Side-chain changes in a minibinder designed against a Desulfovibrio thermonuclease family protein

The target was a thermonuclease family protein from Desulfovibrio.

Target sequence: MQVRGLRDGVTRSVRVYGVDCPELRQPFGPEARAVTETLLRGRVVQVIPTASRRSYRREVAGVVLLDDMIVLQDALVSAGLAWVDNRFCRLAVCDLWRQHQADARMARRGLWAAENPVPPWQWRKMRRHARAGTREPAATGEAPQKRKMNR

Starting binder sequence: NVDKKDIKLILSIIDLFKLVQTGKATKEQKKELFEKLEEFHSIQQKKSEEEKAAYQKVVEKLIKKRAKGESPKIKKLYSRLDHILVLLTGVKSN

Predicted starting complex, target first:
Amino acid sequence: MQVRGLRDGVTRSVRVYGVDCPELRQPFGPEARAVTETLLRGRVVQVIPTASRRSYRREVAGVVLLDDMIVLQDALVSAGLAWVDNRFCRLAVCDLWRQHQADARMARRGLWAAENPVPPWQWRKMRRHARAGTREPAATGEAPQKRKMNR
Amino acid sequence: NVDKKDIKLILSIIDLFKLVQTGKATKEQKKELFEKLEEFHSIQQKKSEEEKAAYQKVVEKLIKKRAKGESPKIKKLYSRLDHILVLLTGVKSN
Repeated sequence: MQVRGLRDGVTRSVRVYGVDCPELRQPFGPEARAVTETLLRGRVVQVIPTASRRSYRREVAGVVLLDDMIVLQDALVSAGLAWVDNRFCRLAVCDLWRQHQADARMARRGLWAAENPVPPWQWRKMRRHARAGTREPAATGEAPQKRKMNR
Repeated sequence: NVDKKDIKLILSIIDLFKLVQTGKATKEQKKELFEKLEEFHSIQQKKSEEEKAAYQKVVEKLIKKRAKGESPKIKKLYSRLDHILVLLTGVKSN
């Protein structure tokens, strides 16, 4: 994700901490992208860096704070446009986002309107496996970490 | 044990947040709020988990004190600020 810099107007690549939106080709992926772009349009944002060892490449991993003090992660999760990713979301604030995720699920908002929504990390894994053909990754014991999603 | 300097920082954040959220802040006050949020966050990066939890409790106490006697709308805004400041402590989930 790219955002305009806080005070200098410079566009930077940011990885949104703790949550994961559907992929563009996944159900609700285009909706999540459109809402994210609308929330960011014409706004100055503050990125609060997180100490994540899973920072991807040259992106800054962080929490995105909009100029009206809305937290981007919270807005997306509350709208049913992102999943809390428990593999990376380990701060106390993640418990609040999990609560808001549960609220969105109970209200059948966004992606939760689908009967069996697939999280983006599982979607990506399924696509990698299909593309890899018969060759399996070297890792064994790939029993999935069961996550509470559509229950 | 929360430093007096950090208590002043938290109170300044709370007061600036109210001005921003009620539409009464100047552009300079909005920038000041963001700078102070960054300062609070950087302070927390140096703290142990126990110290972070102490700061979280002080934040909650000071927000409650400032919210006393306020309308339900303002109390809701302060709940959002509590969320942001807990985020900035970086305190880990149990």

Binding was never measured, and every structure and outcome described here is a computational prediction.

The first trial made the change Glu35Ile in the binder's second helix, where the glutamate had no stable contact with the target. Predicted binding was essentially unchanged. The isoleucine found no partner either, which probably explains why exchanging a charge for a hydrophobic group mattered so little, although binder Ile84 lost its contact with target Met69. The starting design was retained.

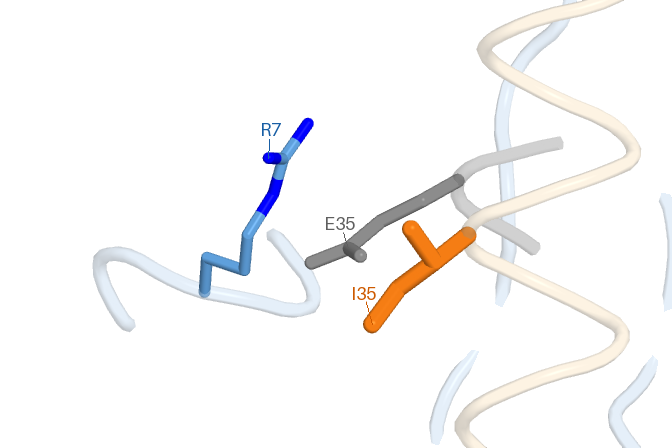
Glu35Ile is shown near target Arg7, with the old side chain in gray, the new one in orange and target residues in blue. The close-ups each come from a single predicted structure, whose polar contacts are dashed; a bond that most other predictions lack is treated as absent in the text.

Trial 2 tested Ser93Ala in the binder's C-terminal loop. The serine formed a backbone-to-backbone hydrogen bond with target Arg90 and also hydrogen bonded to target Asp95. The change was predicted to be neutral and was not kept. Alanine preserved the backbone bond but, lacking a hydroxyl, lost the bond to Asp95. That bond evidently contributed little, perhaps because water can replace such an interaction at the edge of an interface.

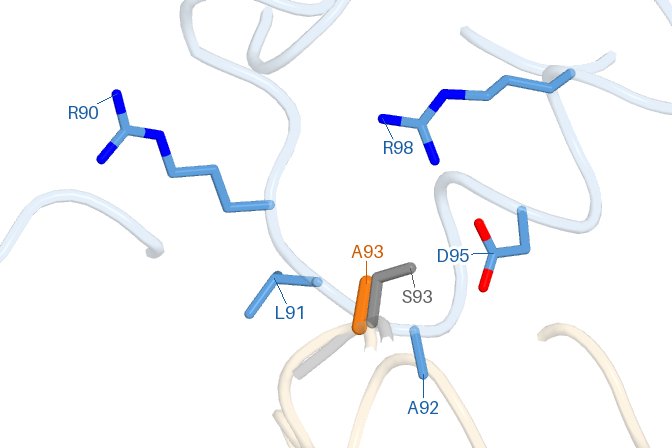
Ser93Ala is shown with target Arg90, Leu91, Ala92, Asp95 and Arg98.

In trial 3, Phe17His replaced a ring in the first helix that rested against target Met69. Predicted binding was improved, and this variant became the best design so far. The histidine lay against the same methionine, so the contacts did not explain the gain. A smaller, more polar ring may suit a partly exposed position while still offering the methionine a flat surface.

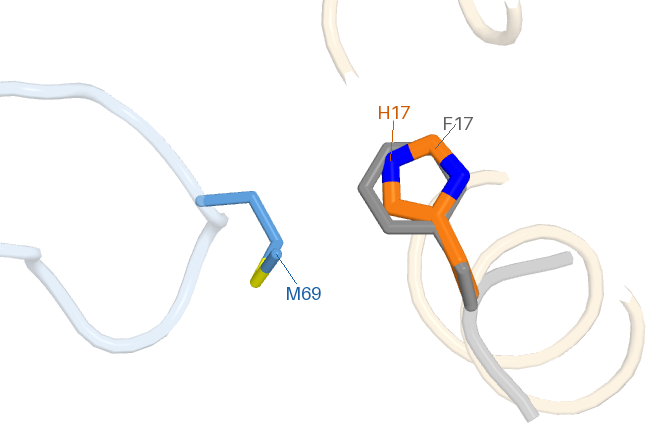
Phe17His is shown beside target Met69.

Trial 4 combined His83Phe and Leu87Ala in the fourth helix. In the best design so far, His83 touched target Leu96, and Leu87 lay against target Ile48, Val63 and Val93. The pair was computed to be strongly unfavorable and was discarded. The variant could not be placed reliably on the target, so no new contacts could be assigned. Alanine would leave much of that hydrophobic patch uncovered, and phenylalanine would remove the hydrogen-bonding ability of position 83, but the two effects could not be separated.

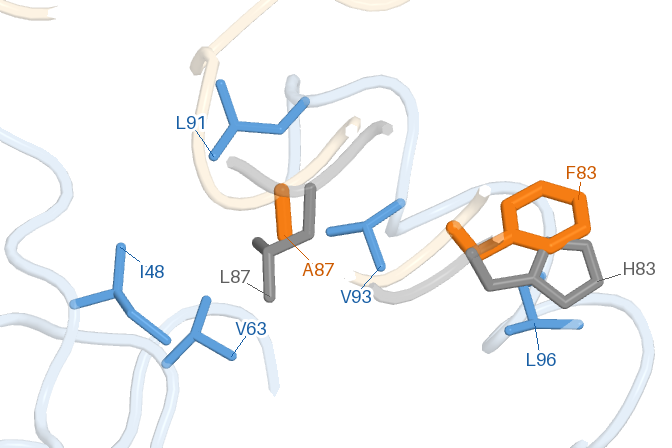
His83Phe and Leu87Ala are shown with target Ile48, Val63, Leu91, Val93 and Leu96.

Trial 5 paired Leu37Met in the second helix with Ile84Glu in the fourth. Both original residues contacted target Met69, and Ile84 also reached target Leu65. Predicted binding was greatly reduced, with no dependable model of the complex, and neither change was kept. Burying a carboxylate against leucine and methionine is costly, which made Ile84Glu the more likely cause, although it was not tested alone.

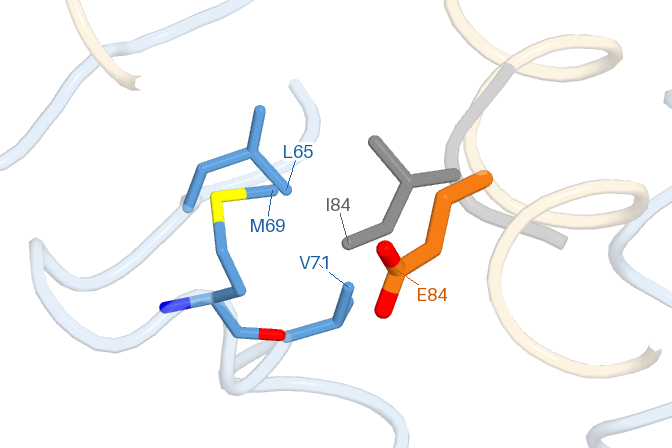
Ile84Glu is shown with target Leu65, Met69 and Val71.

Trial 6 introduced Phe34Tyr and Leu81Phe. Phe34, in the second helix, was packed against target Leu6, Gln46, Asp67 and Met69, whereas Leu81, in the fourth, only grazed Met69. This combination was predicted to be highly deleterious and was dropped. The position of the binder on the target became uncertain. Both changes added bulk near Met69, and either could have disturbed the fit.

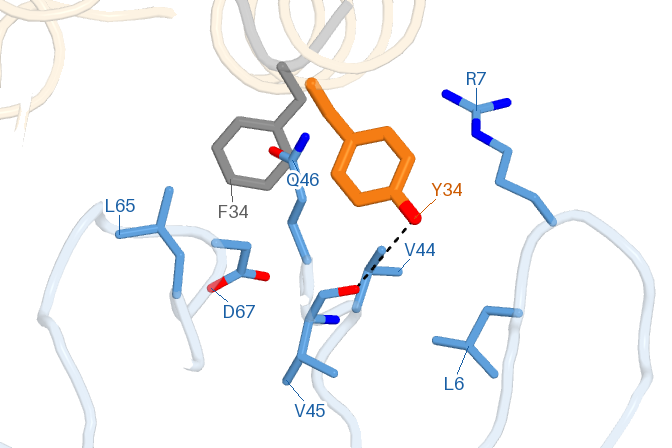
Phe34Tyr is shown with target Leu6, Arg7, Val44, Val45, Gln46, Leu65 and Asp67.

Trial 7 made two changes in the fourth helix, Arg80Asn and Leu88Met. The arginine had only marginal contact with target Asp68, Met69 and Ile70, and the leucine leaned on target Ile48. Together the changes were computed to be favorable, and both were carried forward. Asn80 formed a hydrogen bond to the backbone of target Met69, while Met88 stayed on Ile48. Binder Phe34 gained contact with target Val45, Leu65 and Leu66, and binder Gln21 ceased to touch Met69. A short amide able to reach the target backbone, a more adaptable hydrophobic chain at position 88, or both may have let the helices settle more closely.

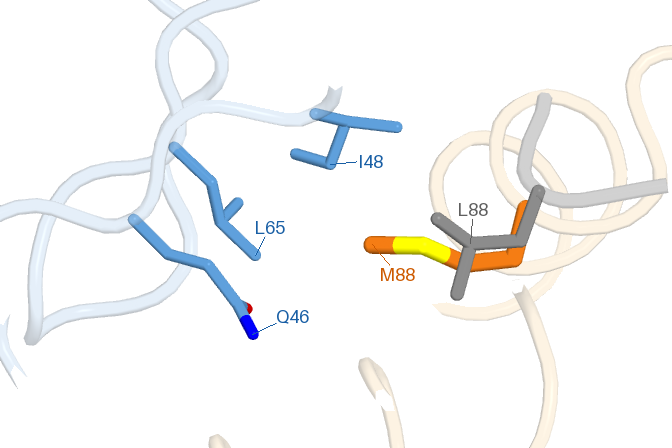
Leu88Met is shown with target Gln46, Ile48 and Leu65.

Trial 8 tested His83Asn with Leu87Phe. In the best design so far, His83 now contacted target Val71, Asp74 and Leu96 and hydrogen bonded to Trp97, while Leu87 touched target Val63 and Val93. Predicted binding was sharply reduced, and the variant was set aside. Asn83 kept the bond to Trp97 but lost Leu96, and Phe87 spread onto target Ile48, Thr50 and Leu91. Binder Val86 and Ser93 picked up packing with target Leu96 and Arg90, respectively. However, binder Phe34 lost target Val45 and Leu66, along with its backbone hydrogen bond to Gln46. The larger ring may have shifted the binder at the expense of the Phe34 site, though the loss of Leu96 at position 83 could also have mattered.

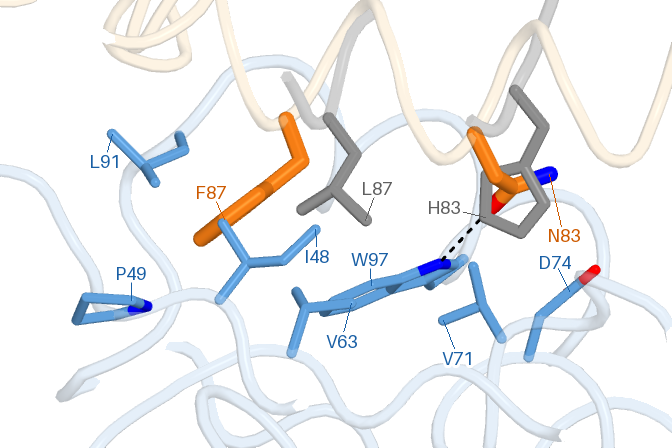
His83Asn and Leu87Phe are shown with target Ile48, Pro49, Val63, Val71, Asp74, Leu91 and Trp97.

Trial 9 examined Phe34Tyr alone. The phenylalanine sat among target Leu6, Val45, Gln46, Leu65, Leu66, Asp67 and Met69, with a backbone hydrogen bond to Gln46. The change was computed to be unfavorable and was not adopted. Tyrosine gained hydrogen bonds to the backbone of target Leu66 and Asp67 but no longer packed against Val45 or Leu66. Elsewhere, binder Gln21 regained target Met69, and binder Val86 lost target Ala92. The added hydroxyl probably kept the ring from seating fully in this largely hydrophobic pocket, a cost that the new bonds did not repay.

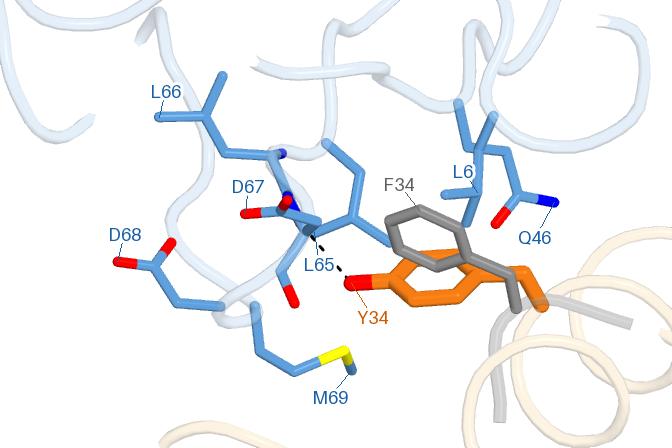
Phe34Tyr is shown with target Leu6, Gln46, Leu65, Leu66, Asp67, Asp68 and Met69.

Trial 10 combined Gln21His and Ile84Leu. Gln21, in the first helix, hydrogen bonded to the backbone of target Asp68, and Ile84 lay against target Leu65 and Met69. The pair was predicted to be strongly deleterious and was discarded. No trustworthy binding arrangement emerged. Leucine is as hydrophobic as isoleucine but branches differently, so position 84 may depend on shape as well as polarity. Alternatively, the rigid histidine ring may have fitted poorly beside the target loop.

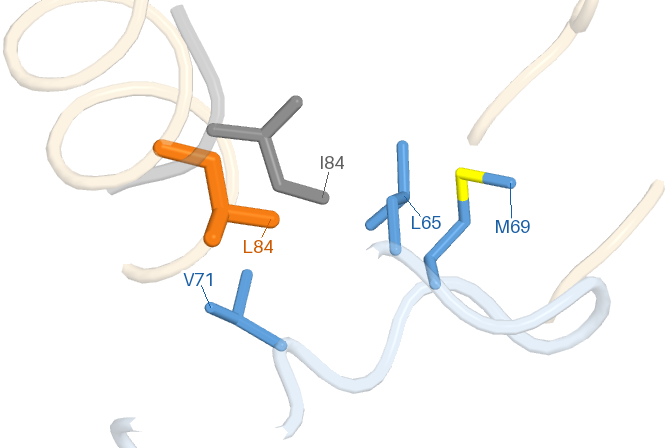
Ile84Leu is shown with target Leu65, Met69 and Val71, with the variant superimposed on the earlier design's pose.

Trial 11 made the changes Lys18His, Gln21Arg and Val91Leu. In the first helix, Lys18 had no lasting target contact and Gln21 bonded to the backbone of target Asp68. Val91, in the C-terminal loop, shared a backbone hydrogen bond with target Ala92. Predicted binding was improved, and all three changes entered the best design so far. His18 remained out of contact, and Arg21 gave up the Asp68 bond to lie against target Met69. Binder Leu91 kept the backbone bond and also packed against Ala92. The longer side chains at positions 21 and 91 plausibly covered more nonpolar surface, but no single change could be credited.

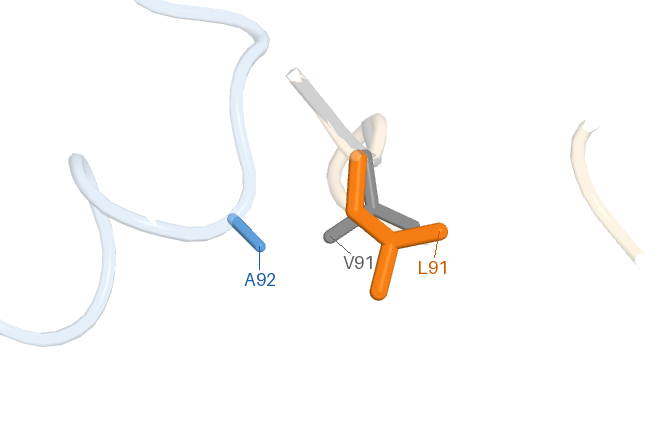
Val91Leu is shown beside target Ala92.

Trial 12 paired Phe34Tyr with Lys73Thr. Phe34 now contacted target Val44, Val45, Gln46, Leu65, Leu66, Asp67 and Met69 and retained its backbone bond to Gln46. Lys73, in the fourth helix, had no regular partner on the target. Predicted binding was greatly reduced, and the changes were dropped. The complex could not be modelled with confidence. Tyrosine probably contributed, as in trial 9, and threonine, which favors helices less than lysine does, may have added to the loss.

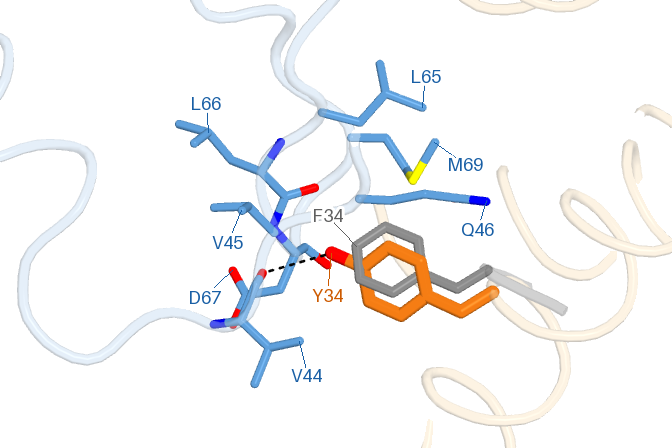
Phe34Tyr is shown with target Val44, Val45, Gln46, Leu65, Leu66, Asp67 and Met69.

In trial 13, Asp3Pro accompanied Phe34Tyr. Asp3 lay in the N-terminal loop without a stable target contact, and Phe34 occupied the same pocket as before. The combination was computed to be unfavorable and was not kept. Pro3 stayed clear of the target. Tyr34 kept its packing and backbone bond with target Gln46 and touched Leu6, but lost the rest of the pocket, again suggesting a poorly seated ring.

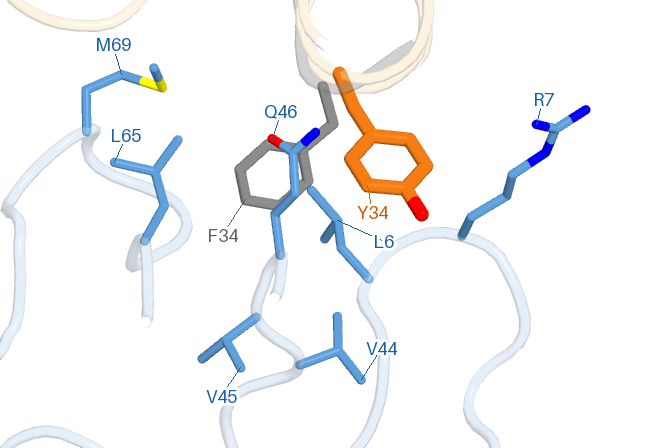
Phe34Tyr is shown with target Leu6, Arg7, Val44, Val45, Gln46, Leu65 and Met69.

Trial 14 tested Phe34Tyr, at the same pocket, with Lys61Arg in the third helix, where the lysine made no persistent target contact. The pair was predicted to be deleterious, and the best design so far was retained. Arg61 did not engage the target. Tyr34 hydrogen bonded to the backbone of target Leu66 and Asp67 but packed only against Leu6 and Asp67. Polar bonds again appeared to be a poor substitute for close hydrophobic packing.

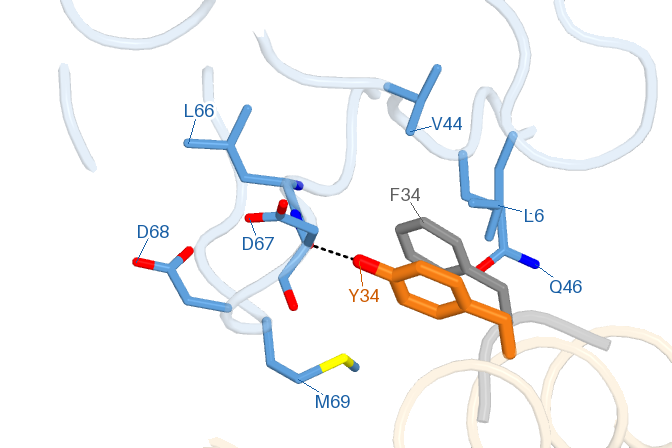
Phe34Tyr is shown with target Leu6, Val44, Gln46, Leu66, Asp67, Asp68 and Met69.

Trial 15 combined Phe34Tyr, Glu35Asp and His83Thr. Phe34 filled its pocket, the adjacent Glu35 had no stable target contact, and His83 touched target Leu96. The set was computed to be strongly unfavorable and was discarded. Asp35 formed a salt bridge with target Arg7, Thr83 stayed on Leu96, and binder Leu87 gained target Ile48. Tyr34 touched target Leu6, Gln46 and Met69 and bonded to the Asp67 backbone, but lost Val44, Val45, Leu65, Leu66 and the Gln46 backbone bond. The salt bridge apparently could not offset the lost packing, and the smaller residue at position 83 may have compounded the problem.

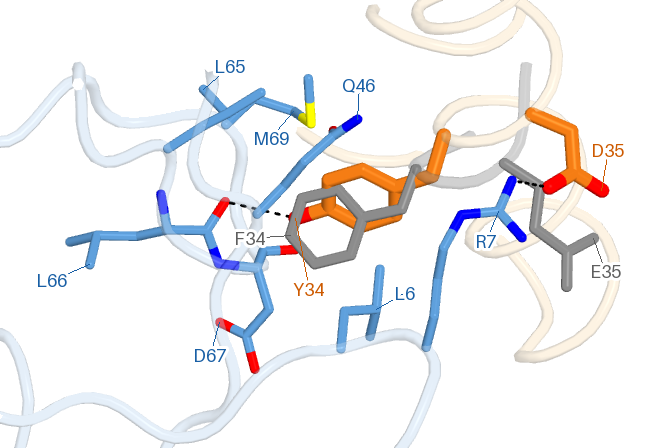
Phe34Tyr and Glu35Asp are shown with target Leu6, Arg7, Gln46, Leu65, Leu66, Asp67 and Met69.

The best design overall came from trial 11 and carried Phe17His, Lys18His, Gln21Arg, Arg80Asn, Leu88Met and Val91Leu. Its interface was modelled with confidence, and its predicted binding was greatly improved over that of the starting design.

Final binder sequence: NVDKKDIKLILSIIDLHHLVRTGKATKEQKKELFEKLEEFHSIQQKKSEEEKAAYQKVVEKLIKKRAKGESPKIKKLYSNLDHILVLMTGLKSN

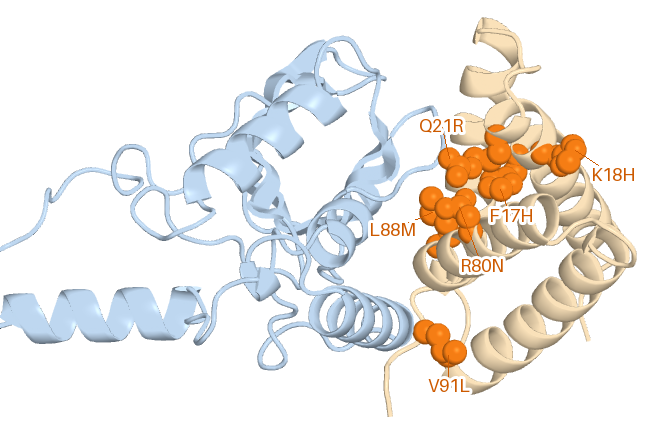
The final complex is shown with the target in pale blue, the binder in pale orange and the side chains that differ from the start as orange spheres.

Overall, the predictions favored closely fitted, mostly hydrophobic side chains against this target. Binder position 34 favored phenylalanine in the pocket formed by target residues 44 to 46, 65 to 67 and Met69. Target Met69 was also surrounded by binder His17, Arg21, Leu33, Leu37 and Ile84, with histidine preferred over phenylalanine at position 17. The fourth helix fared best with His83 on target Leu96, Ile84 on Leu65, Val86 on Ala92 and Val93, Leu87 on Val63 and Val93, and Met88 on Ile48. In the C-terminal loop, binder Leu91 and Ser93 paired through the backbone with target Ala92 and Arg90, and the serine hydroxyl was dispensable. The predictions argued against tyrosine at position 34 and against trading packing for new hydrogen bonds or salt bridges. They also favored leaving His83, Ile84 and Leu87 in place, since every variant that altered one was strongly unfavorable in the models, although always alongside another change.